# Fitting an antibody Fv to a bacterial nucleotidyltransferase domain

The surface covered by the binder ran across β-strands onto neighbouring helices and loops, mixing hydrophobic side chains with polar and charged ones. It belonged to a bacterial polymerase beta nucleotidyltransferase domain-containing protein, and the binder was an antibody Fv.

Target sequence: MPFGLSETTVRTIHTIFQQHPAIDQVIIYGSRAKGNYKQGSDIDLTLIGDALTHDDLLQIMHEINESSIPYLVDLSIFHDISDPAVREHIQRRGCVFYQKIT

Starting Fv: VH: EVTLKESGPALVKPTQTLTLTCTFSGFSLSPSSVRIGWIRQPPGKALEWLANILSKDFEVYNPSLKNRLTISKDTSKNQVVLTMTNMDPVDTATYYCARITQRGLDVWGQGTMVTVSS VL: DIQMTQSPSSLSASVGDRVTITCLASQDISNALAWYQQKPGKAPKLLIYAADSLQSGVPSRFSGSGSGTDYTLTISSLQPEDFATYYCQQLRLVSFTFGGGTKVEIK

Backbone model:
Amino acid sequence: MPFGLSETTVRTIHTIFQQHPAIDQVIIYGSRAKGNYKQGSDIDLTLIGDALTHDDLLQIMHEINESSIPYLVDLSIFHDISDPAVREHIQRRGCVFYQKIT
Amino acid sequence: EVTLKESGPALVKPTQTLTLTCTFSGFSLSPSSVRIGWIRQPPGKALEWLANILSKDFEVYNPSLKNRLTISKDTSKNQVVLTMTNMDPVDTATYYCARITQRGLDVWGQGTMVTVSS
Amino acid sequence: DIQMTQSPSSLSASVGDRVTITCLASQDISNALAWYQQKPGKAPKLLIYAADSLQSGVPSRFSGSGSGTDYTLTISSLQPEDFATYYCQQLRLVSFTFGGGTKVEIK
């Protein structure tokens, strides 16, 4: 189970991302990327894509919140993250969660 | 057909800055979505990963070299550029660029040999 | 960062031999492991992805196995064209790491 998530959970989130062509990649970080998560741990995700806007983020958040997944998702756009420590953590410890179809 | 080609100087003097260009073509994705890594190999030695560019604003560097490396993507030219400062004879190597997918580095350039010598 | 320890660093074998190469990750990489073959003067070539899946065009005598931190590349019956250097590489993180390589030489 990647990142301690069921295939159904991952597929549900990926299906949402597939509807948003401005997303090139999504990086998972935090406890689920490190492998030290607990059963109810949040899913920490950051979106990668040159054309992503804040409106995209709000709509993707809404669609995730309306889905049936039993987790809180912390979602950001990577290029909007100003804290250098958070950016460095994602760059060092982040894992690819989703890539646009090749 | 997907192809990658490295270009740059064959000879660099110590302390100079190396600039390498990876020109890519034949990708089905838009240039902004193409993900590229740089890898080097000193003669007779192991592969060493240098840097990845996963999108224009998401660069990842080998921590031991991050002070010396800059990677960028020029989508208008289908190019990825690697800059490495303060070159030293120990940096003599063949430099490769490669396409990154979920499978790994599935297409490689032919490599370009860079010698750092007085 | 994740360190990859590959063993042996070299081995000598004859055509027809079974060859096993191991790769140890410093932490769980959840099958995010690739194997590459490199012949002298050539760029590396992807052989195995996701620890156990054959890349298109790779002969079935190559196989990968393992999980967690321990991974293995096996060549079931070594052929003359298989004398090369083999590398493992983790892609669990966006920051990649290669193993030190295993040179497979003719006995």

The prefixes H: and L: mark the binder's heavy and light chains, and unprefixed residues belong to the target. Numbering runs sequentially along each chain and follows no antibody scheme. Nothing was measured at the bench; all structures and effects on binding were computed.

At the start, the heavy chain's second complementarity-determining region (CDR-H2) placed H:Phe58 among Ile27, Ile48, Phe78, Ile90 and Gln91. CDR-L3 lay along the stretch from Gln91 to Cys95, while CDR-H1 and CDR-H3 both reached Gln99. Each mutant was made from the running best and compared with it.

## 1. L:Arg92→Glu

With L:Arg92→Glu, the modelled interface held steady. In CDR-L3, arginine had rested against Phe3 and Cys95, whereas glutamate kept only Cys95. Elsewhere, L:Gln27 gained a hydrogen bond to Arg93, and H:Ser33 lost its bond to Asp24. The positive charge appeared dispensable, but the starting design remained the running best.

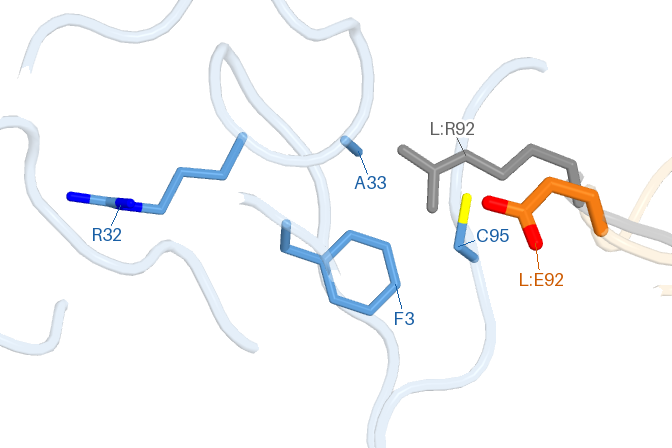
L:Arg92→Glu, with the old side chain gray, the new one orange, and target residues Phe3, Arg32, Ala33 and Cys95 blue. Each close-up shows one of several predicted models, with close polar atoms joined by dashes; the text follows the consensus of the predictions, so the two can differ.

## 2. H:Leu29→Asp and H:Phe58→Leu

Combining H:Leu29→Asp with H:Phe58→Leu made the modelled interface deteriorate. The binder could no longer be placed reliably, so its new contacts were unknown. H:Leu29, in CDR-H1, had leaned on Thr102, and H:Phe58 had occupied a largely hydrophobic patch. Either the added charge or the loss of the broad aromatic ring could have been responsible.

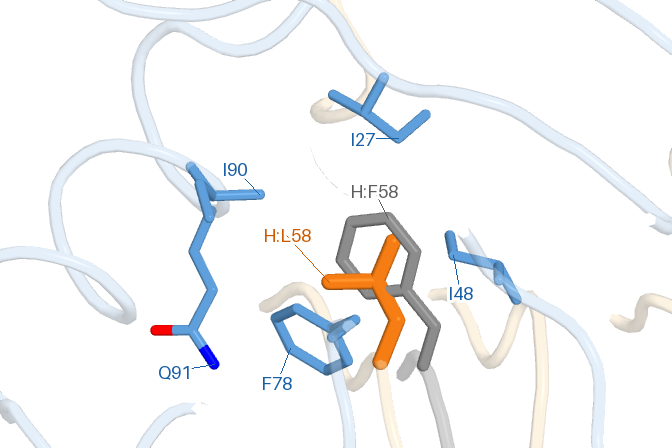
H:Phe58→Leu beside Ile27, Ile48, Phe78, Ile90 and Gln91.

## 3. H:Arg35→Gln

The single replacement H:Arg35→Gln improved the modelled interface. This CDR-H1 arginine had pressed against Gln25 and Gln99, which the shorter glutamine only grazed. Less contact was thus preferred, perhaps because a long, charged side chain was costly to accommodate between neutral amides. The mutant became the running best.

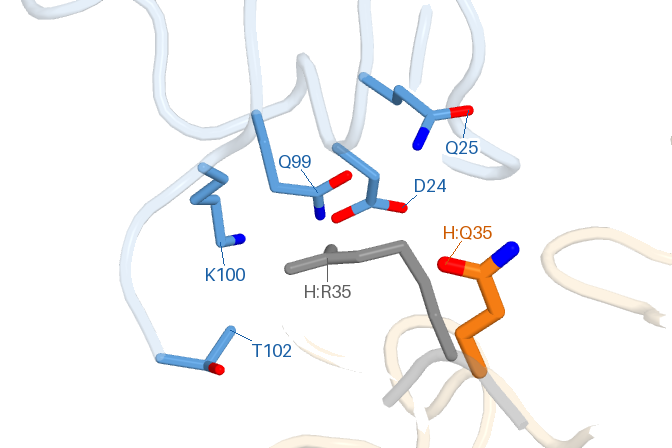
H:Arg35→Gln with Asp24, Gln25, Gln99, Lys100 and Thr102.

## 4. L:Arg92→Leu

L:Arg92→Leu left the modelled interface about as good as before. Like glutamate, leucine retained Cys95 and gave up Phe3. The backbone of H:Lys56 gained a hydrogen bond to Asp50, while L:Asp1 lost its salt bridge to the target's Arg92. The position again seemed tolerant, and the running best was unchanged.

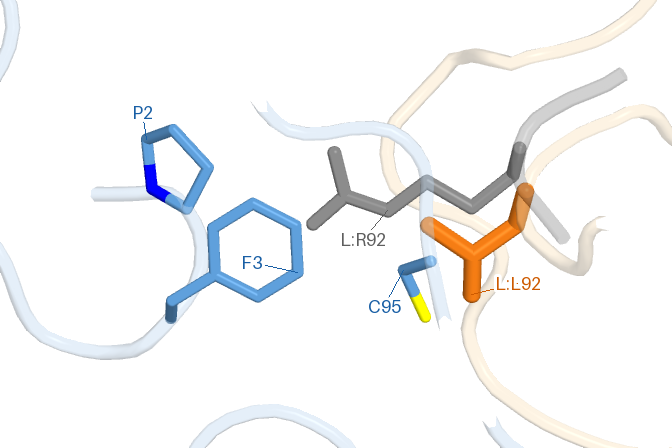
L:Arg92→Leu near Pro2, Phe3 and Cys95.

## 5. H:Ser33→Phe and H:Phe58→Tyr

When H:Ser33→Phe accompanied H:Phe58→Tyr, the modelled interface deteriorated sharply. No dependable arrangement of the complex emerged. H:Ser33, in CDR-H1, had hydrogen-bonded to Asp24, which a phenylalanine side chain cannot do. Tyrosine preserved the ring facing Ile27, Ile48 and Phe78, but added a hydroxyl that may have lacked room or a partner. The two effects could not be separated.

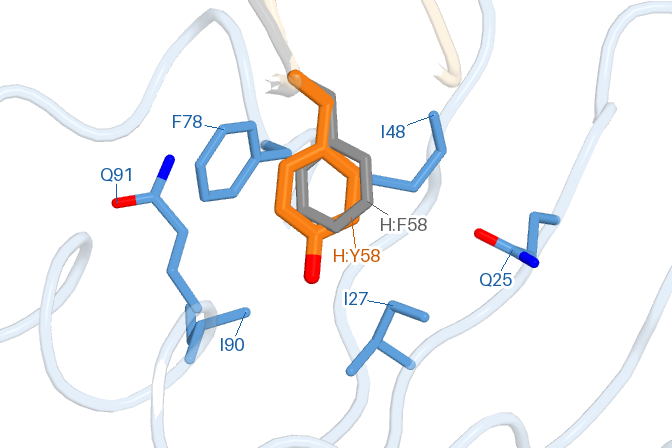
H:Phe58→Tyr among Gln25, Ile27, Ile48, Phe78, Ile90 and Gln91.

## 6. H:Ser33→Gly and L:Arg92→Phe

The pair H:Ser33→Gly and L:Arg92→Phe made no appreciable difference to the quality of the modelled interface. Glycine exchanged the hydrogen bond to Asp24 for one from its backbone to Gln99. Phenylalanine maintained contact with Phe3 and Cys95 and formed a main-chain hydrogen bond with Val96. H:Val34 took over from H:Leu29 against Thr102, and H:Lys73 formed a salt bridge with Asp50. Gains and losses may have balanced, and neither replacement was kept.

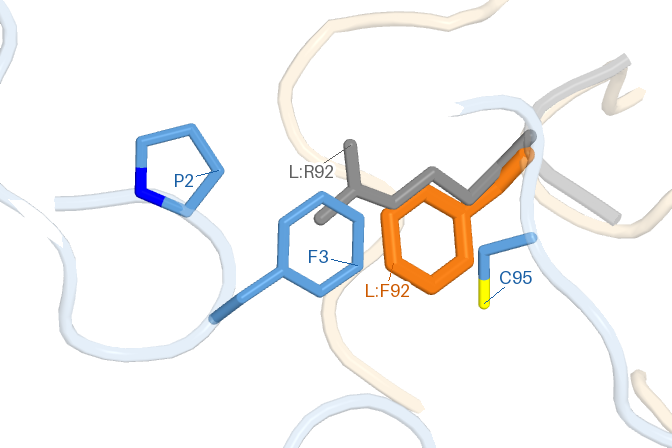
L:Arg92→Phe alongside Pro2, Phe3 and Cys95.

## 7. H:Phe58→Val and L:Ser95→Tyr

H:Phe58→Val together with L:Ser95→Tyr caused a severe deterioration of the modelled interface, leaving the binder's position uncertain. A short, branched valine probably could not span Ile27, Ile48 and Phe78 as the ring had. However, a bulky tyrosine might also have crowded CDR-L3, where serine had only skimmed the target's Gln91 and Arg92.

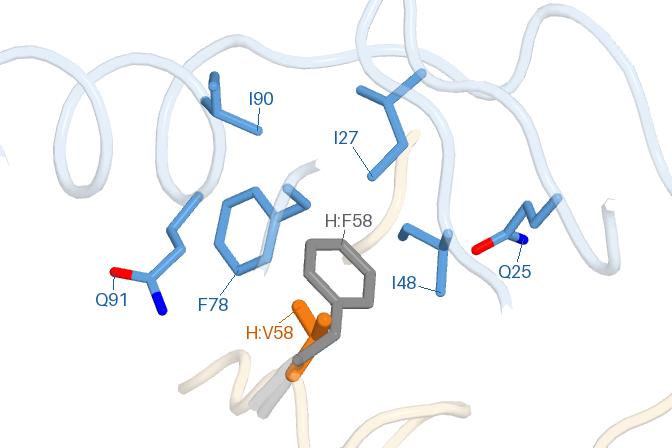
H:Phe58→Val with Ile27, Ile48, Phe78 and their neighbours.

## 8. H:Ser55→Lys and H:Lys56→His

After the adjacent replacements H:Ser55→Lys and H:Lys56→His, the modelled interface deteriorated greatly. The original CDR-H2 residues had made only marginal contact, serine with Ile48 and Asp50, and lysine with Asp50. The mutant yielded no trustworthy complex, and those slight contacts did not explain so large a loss.

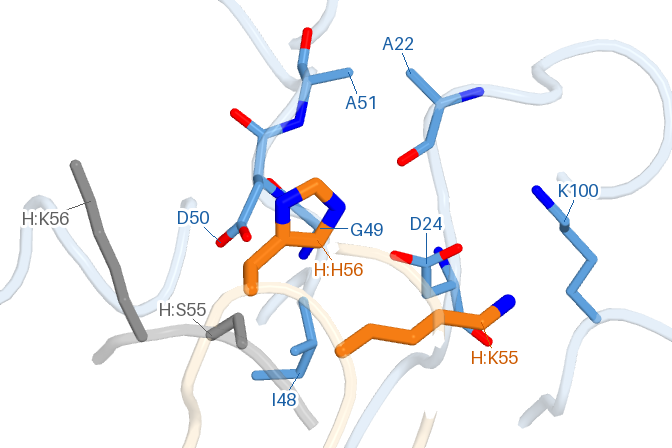
H:Ser55→Lys and H:Lys56→His laid onto the earlier design's pose, near Asp24, Ile48, Gly49 and Asp50.

## 9. H:Gln35→Glu and H:Gln102→Pro

In the mutant carrying H:Gln35→Glu and H:Gln102→Pro, the modelled interface deteriorated steeply, and the binding geometry was unresolved. H:Gln35 had brushed Gln25 and Gln99, while H:Gln102 of CDR-H3 had lain against Gln99. Glutamate may have brought an unwelcome charge back beside these amides. Equally, proline, which restricts the backbone and lacks an amide hydrogen, may have distorted CDR-H3.

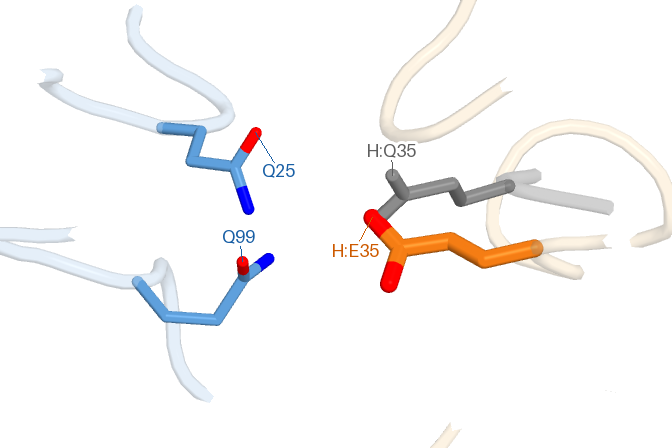
H:Gln35→Glu next to Gln25 and Gln99.

## 10. H:Ser33→Ile and L:Leu93→Asp

With H:Ser33→Ile and L:Leu93→Asp, the modelled interface deteriorated. Isoleucine touched Thr102 but gave up the hydrogen bond to Asp24. In CDR-L3, aspartate lay against the target's Arg93 as leucine had, without forming a salt bridge despite their opposite charges. L:Arg92 gained a hydrogen bond to the backbone of Ala33. The cost could have come from losing serine's hydroxyl, leucine's nonpolar surface or both.

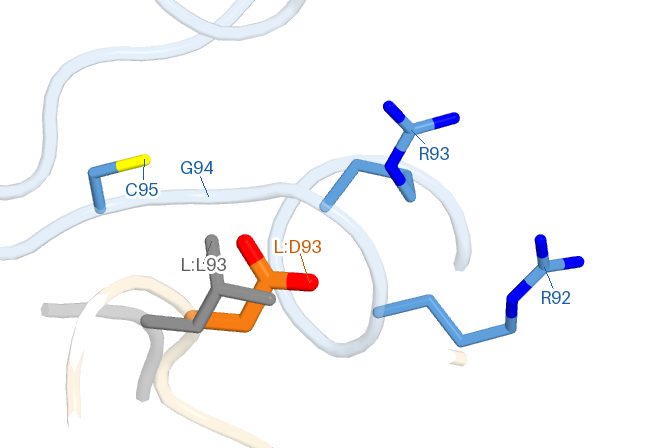
L:Leu93→Asp beside the target's Arg92, Arg93, Gly94 and Cys95.

## 11. H:Phe58→Gln and H:Glu59→Gln

Introducing H:Phe58→Gln and H:Glu59→Gln made the modelled interface deteriorate drastically, with no reliable placement of the Fv. H:Glu59 had bonded to Gln91 through its backbone, which glutamine could in principle also do. Suspicion therefore fell on putting a polar amide against Ile27, Ile48 and Phe78, although the paired replacements could not establish this.

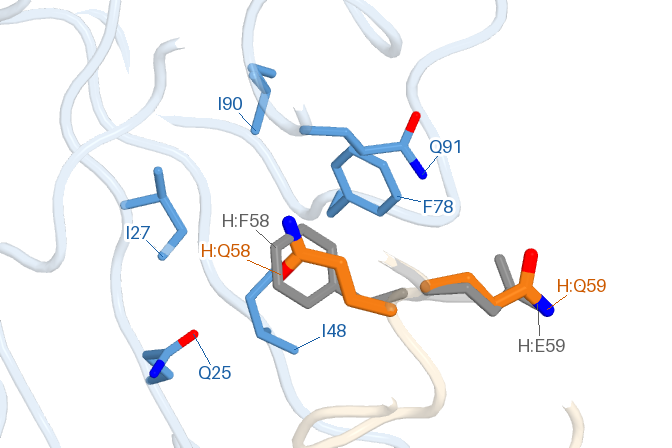
H:Phe58→Gln and H:Glu59→Gln superimposed on the earlier design's pose, with Ile27, Ile48, Phe78 and Gln91.

## 12. L:Val94→Gly

On its own, L:Val94→Gly produced a large deterioration in the modelled interface. This CDR-L3 valine had nestled against the target's Gln91 and Gly94, sharing a main-chain hydrogen bond with the latter. With glycine the binder shifted, and the backbone bonded to Gln91 and Arg92 instead. H:Asp57 lost contact with His79 and L:Arg92 with Phe3, and new contacts, including H:Val60 against Gln91, did not compensate. Valine's bulk and restricted backbone probably held the loop in register.

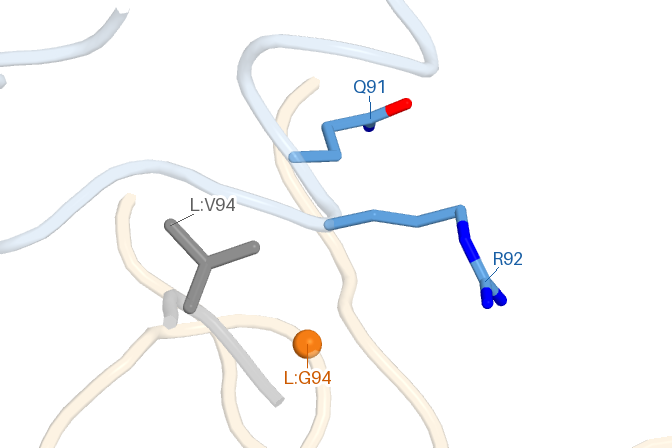
L:Val94→Gly near the target's Gln91 and Arg92, with the old binder laid onto the new pose.

## 13. H:Gln102→Leu and L:Ser95→Asp

Under H:Gln102→Leu and L:Ser95→Asp, the modelled interface deteriorated severely. Yet leucine still met Gln99, aspartate lost only serine's faint contact with Gln91 while staying near the target's Arg92, and the H:Lys56 backbone gained a hydrogen bond to Asp50. These modest changes did not account for the outcome.

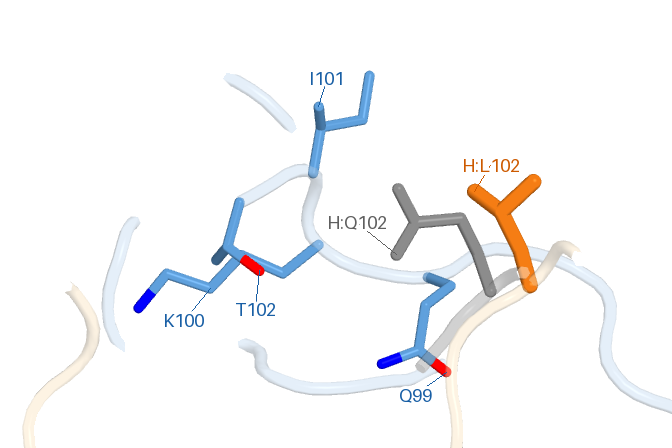
H:Gln102→Leu with Gln99, Lys100, Ile101 and Thr102.

## 14. H:Val60→Thr and L:Asp52→Ser

When H:Val60→Thr was paired with L:Asp52→Ser, the modelled interface improved. In CDR-H2, valine had scarcely reached Gln91, whereas threonine, similar in shape but bearing a hydroxyl, settled against it. Neither residue at the CDR-L2 position made consistent contact with the target. A more polar neighbour may have suited Gln91, but an indirect benefit from removing the aspartate's charge was also possible. Both replacements entered the running best.

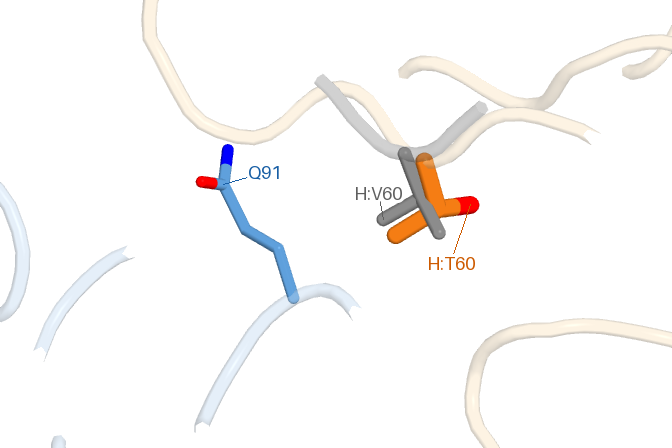
H:Val60→Thr beside Gln91.

## 15. L:Arg92→Leu and L:Leu93→Trp

Together, L:Arg92→Leu and L:Leu93→Trp improved the modelled interface. L:Leu92 preserved the contacts that arginine made in the running best, touching Phe3 and Cys95 and pairing its backbone with that of Val96. L:Leu93 had only skirted the target from Arg92 to Cys95, but tryptophan lay against Arg93 and Cys95.

Because L:Arg92→Leu alone had been neutral in mutant 4, albeit in an earlier background, tryptophan was the likelier source of the gain. Its broad indole ring plausibly offered a good surface for both arginine and cysteine. The pair was carried forward.

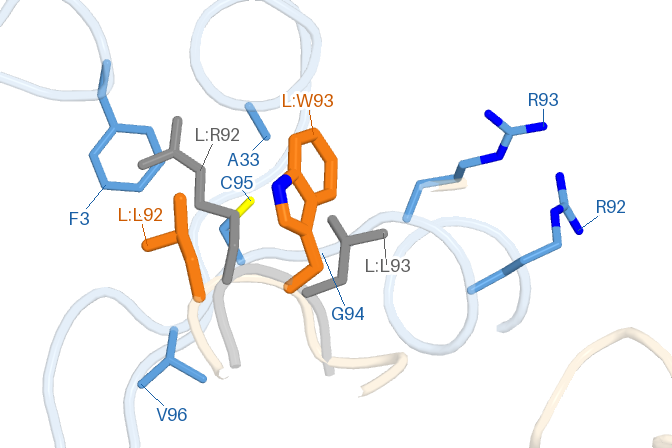
L:Arg92→Leu and L:Leu93→Trp with target residues including Phe3, Arg93, Cys95 and Val96.

## 16. H:Leu54→Glu

Following H:Leu54→Glu, the modelled interface deteriorated sharply, and the binder's orientation became uncertain. This CDR-H2 leucine had fitted against Asp24, Gln25 and Ile48. A carboxylate there would have faced both the like charge of Asp24 and the nonpolar Ile48, a plausible reason for the loss.

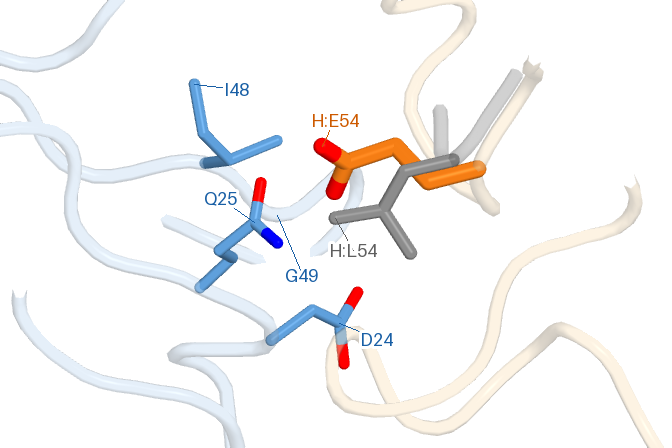
H:Leu54→Glu overlaid on the earlier design's pose, with Asp24, Gln25, Ile48 and Gly49.

## 17. H:Leu54→Trp and H:Glu59→Arg

The combination of H:Leu54→Trp and H:Glu59→Arg led the modelled interface to deteriorate. Tryptophan kept Gln25 and reached Val96 but left Asp24 and Ile48, while arginine retained the backbone hydrogen bond to Gln91. Elsewhere, H:Gln35 bonded to Gln25 and H:Phe58 reached Ile90, but L:Val94 lost contact with Gln91. The indole may have been too large for leucine's site, though the charge reversal could also have contributed.

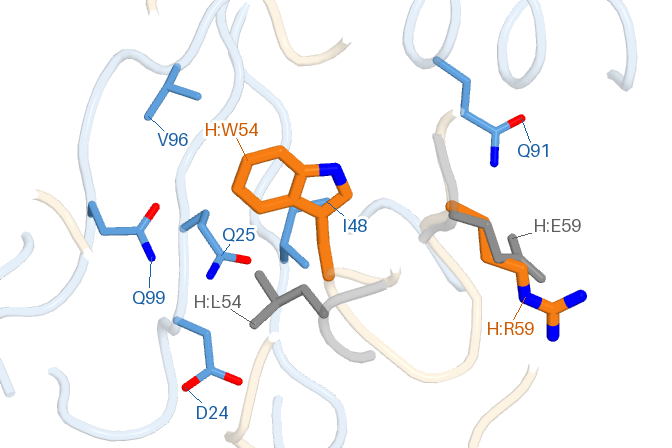
H:Leu54→Trp and H:Glu59→Arg among Asp24, Gln25, Ile48, Gln91, Val96 and Gln99.

## 18. H:Leu54→Met

With H:Leu54→Met alone, the modelled interface deteriorated. Methionine touched Asp24, Gln25 and Ile48, just as leucine had. H:Thr60 lost contact with Gln91, while polar links appeared from H:Ser55 and H:Lys73 to Asp50 and from the H:Asp57 backbone to Arg87. The contacts gave no clear explanation, though branched leucine may have fitted more snugly than flexible methionine.

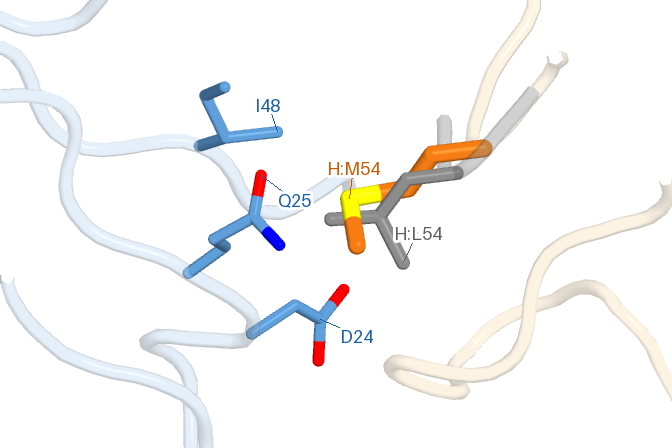
H:Leu54→Met against Asp24, Gln25 and Ile48.

## What the target wanted from a binder

Mutant 15 was the best of the series, with a confidently predicted interface that was greatly improved over the start. It carried H:Arg35→Gln, H:Val60→Thr, L:Asp52→Ser, L:Arg92→Leu and L:Leu93→Trp.

Final Fv: VH: EVTLKESGPALVKPTQTLTLTCTFSGFSLSPSSVQIGWIRQPPGKALEWLANILSKDFETYNPSLKNRLTISKDTSKNQVVLTMTNMDPVDTATYYCARITQRGLDVWGQGTMVTVSS VL: DIQMTQSPSSLSASVGDRVTITCLASQDISNALAWYQQKPGKAPKLLIYAASSLQSGVPSRFSGSGSGTDYTLTISSLQPEDFATYYCQQLLWVSFTFGGGTKVEIK

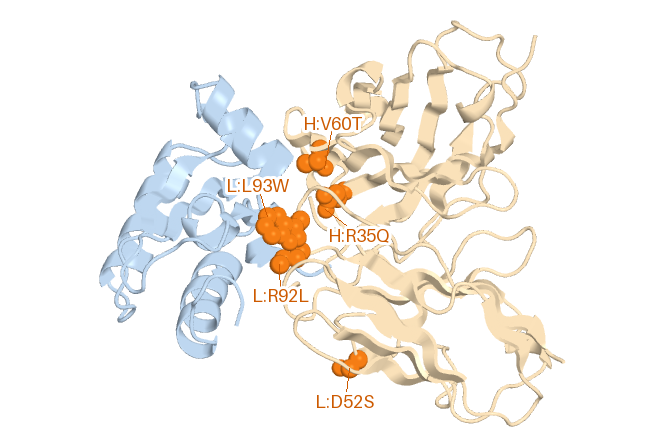
The whole final complex, with the target pale blue, the binder pale orange and the side chains that differ from the start as orange spheres.

The predictions favored an interface carried by CDR-H2 and CDR-L3. In CDR-H2, this meant a medium-sized, branched hydrophobe, H:Leu54, against Asp24, Gln25 and Ile48, and an aromatic ring, H:Phe58, against Ile27, Ile48, Phe78 and Gln91. Every mutant lacking that phenylalanine fared worse, although each also carried a second replacement. In CDR-L3, they favored L:Val94, with its backbone bonded to Gly94, and probably a large aromatic, L:Trp93, over Arg93 and Cys95. Position L:92 accepted charged, aliphatic and aromatic side chains.

Polar contacts completed the site. H:Ser33 bonded to Asp24, H:Asp57 formed a salt bridge with Arg87, and the backbones of H:Lys56 and H:Glu59 bonded to Asp50 and Gln91, respectively. Neutral glutamine was preferred to arginine at H:35, and H:Thr60 was favored in company with L:Ser52.

The clearest things to avoid, on these predictions, were glutamate at H:54 and glycine at L:94, and even methionine at H:54 was disfavored. The paired replacements at H:55 and H:56, and those involving H:102 or L:95, also called for caution, since light contact did not guarantee that a position was free to change.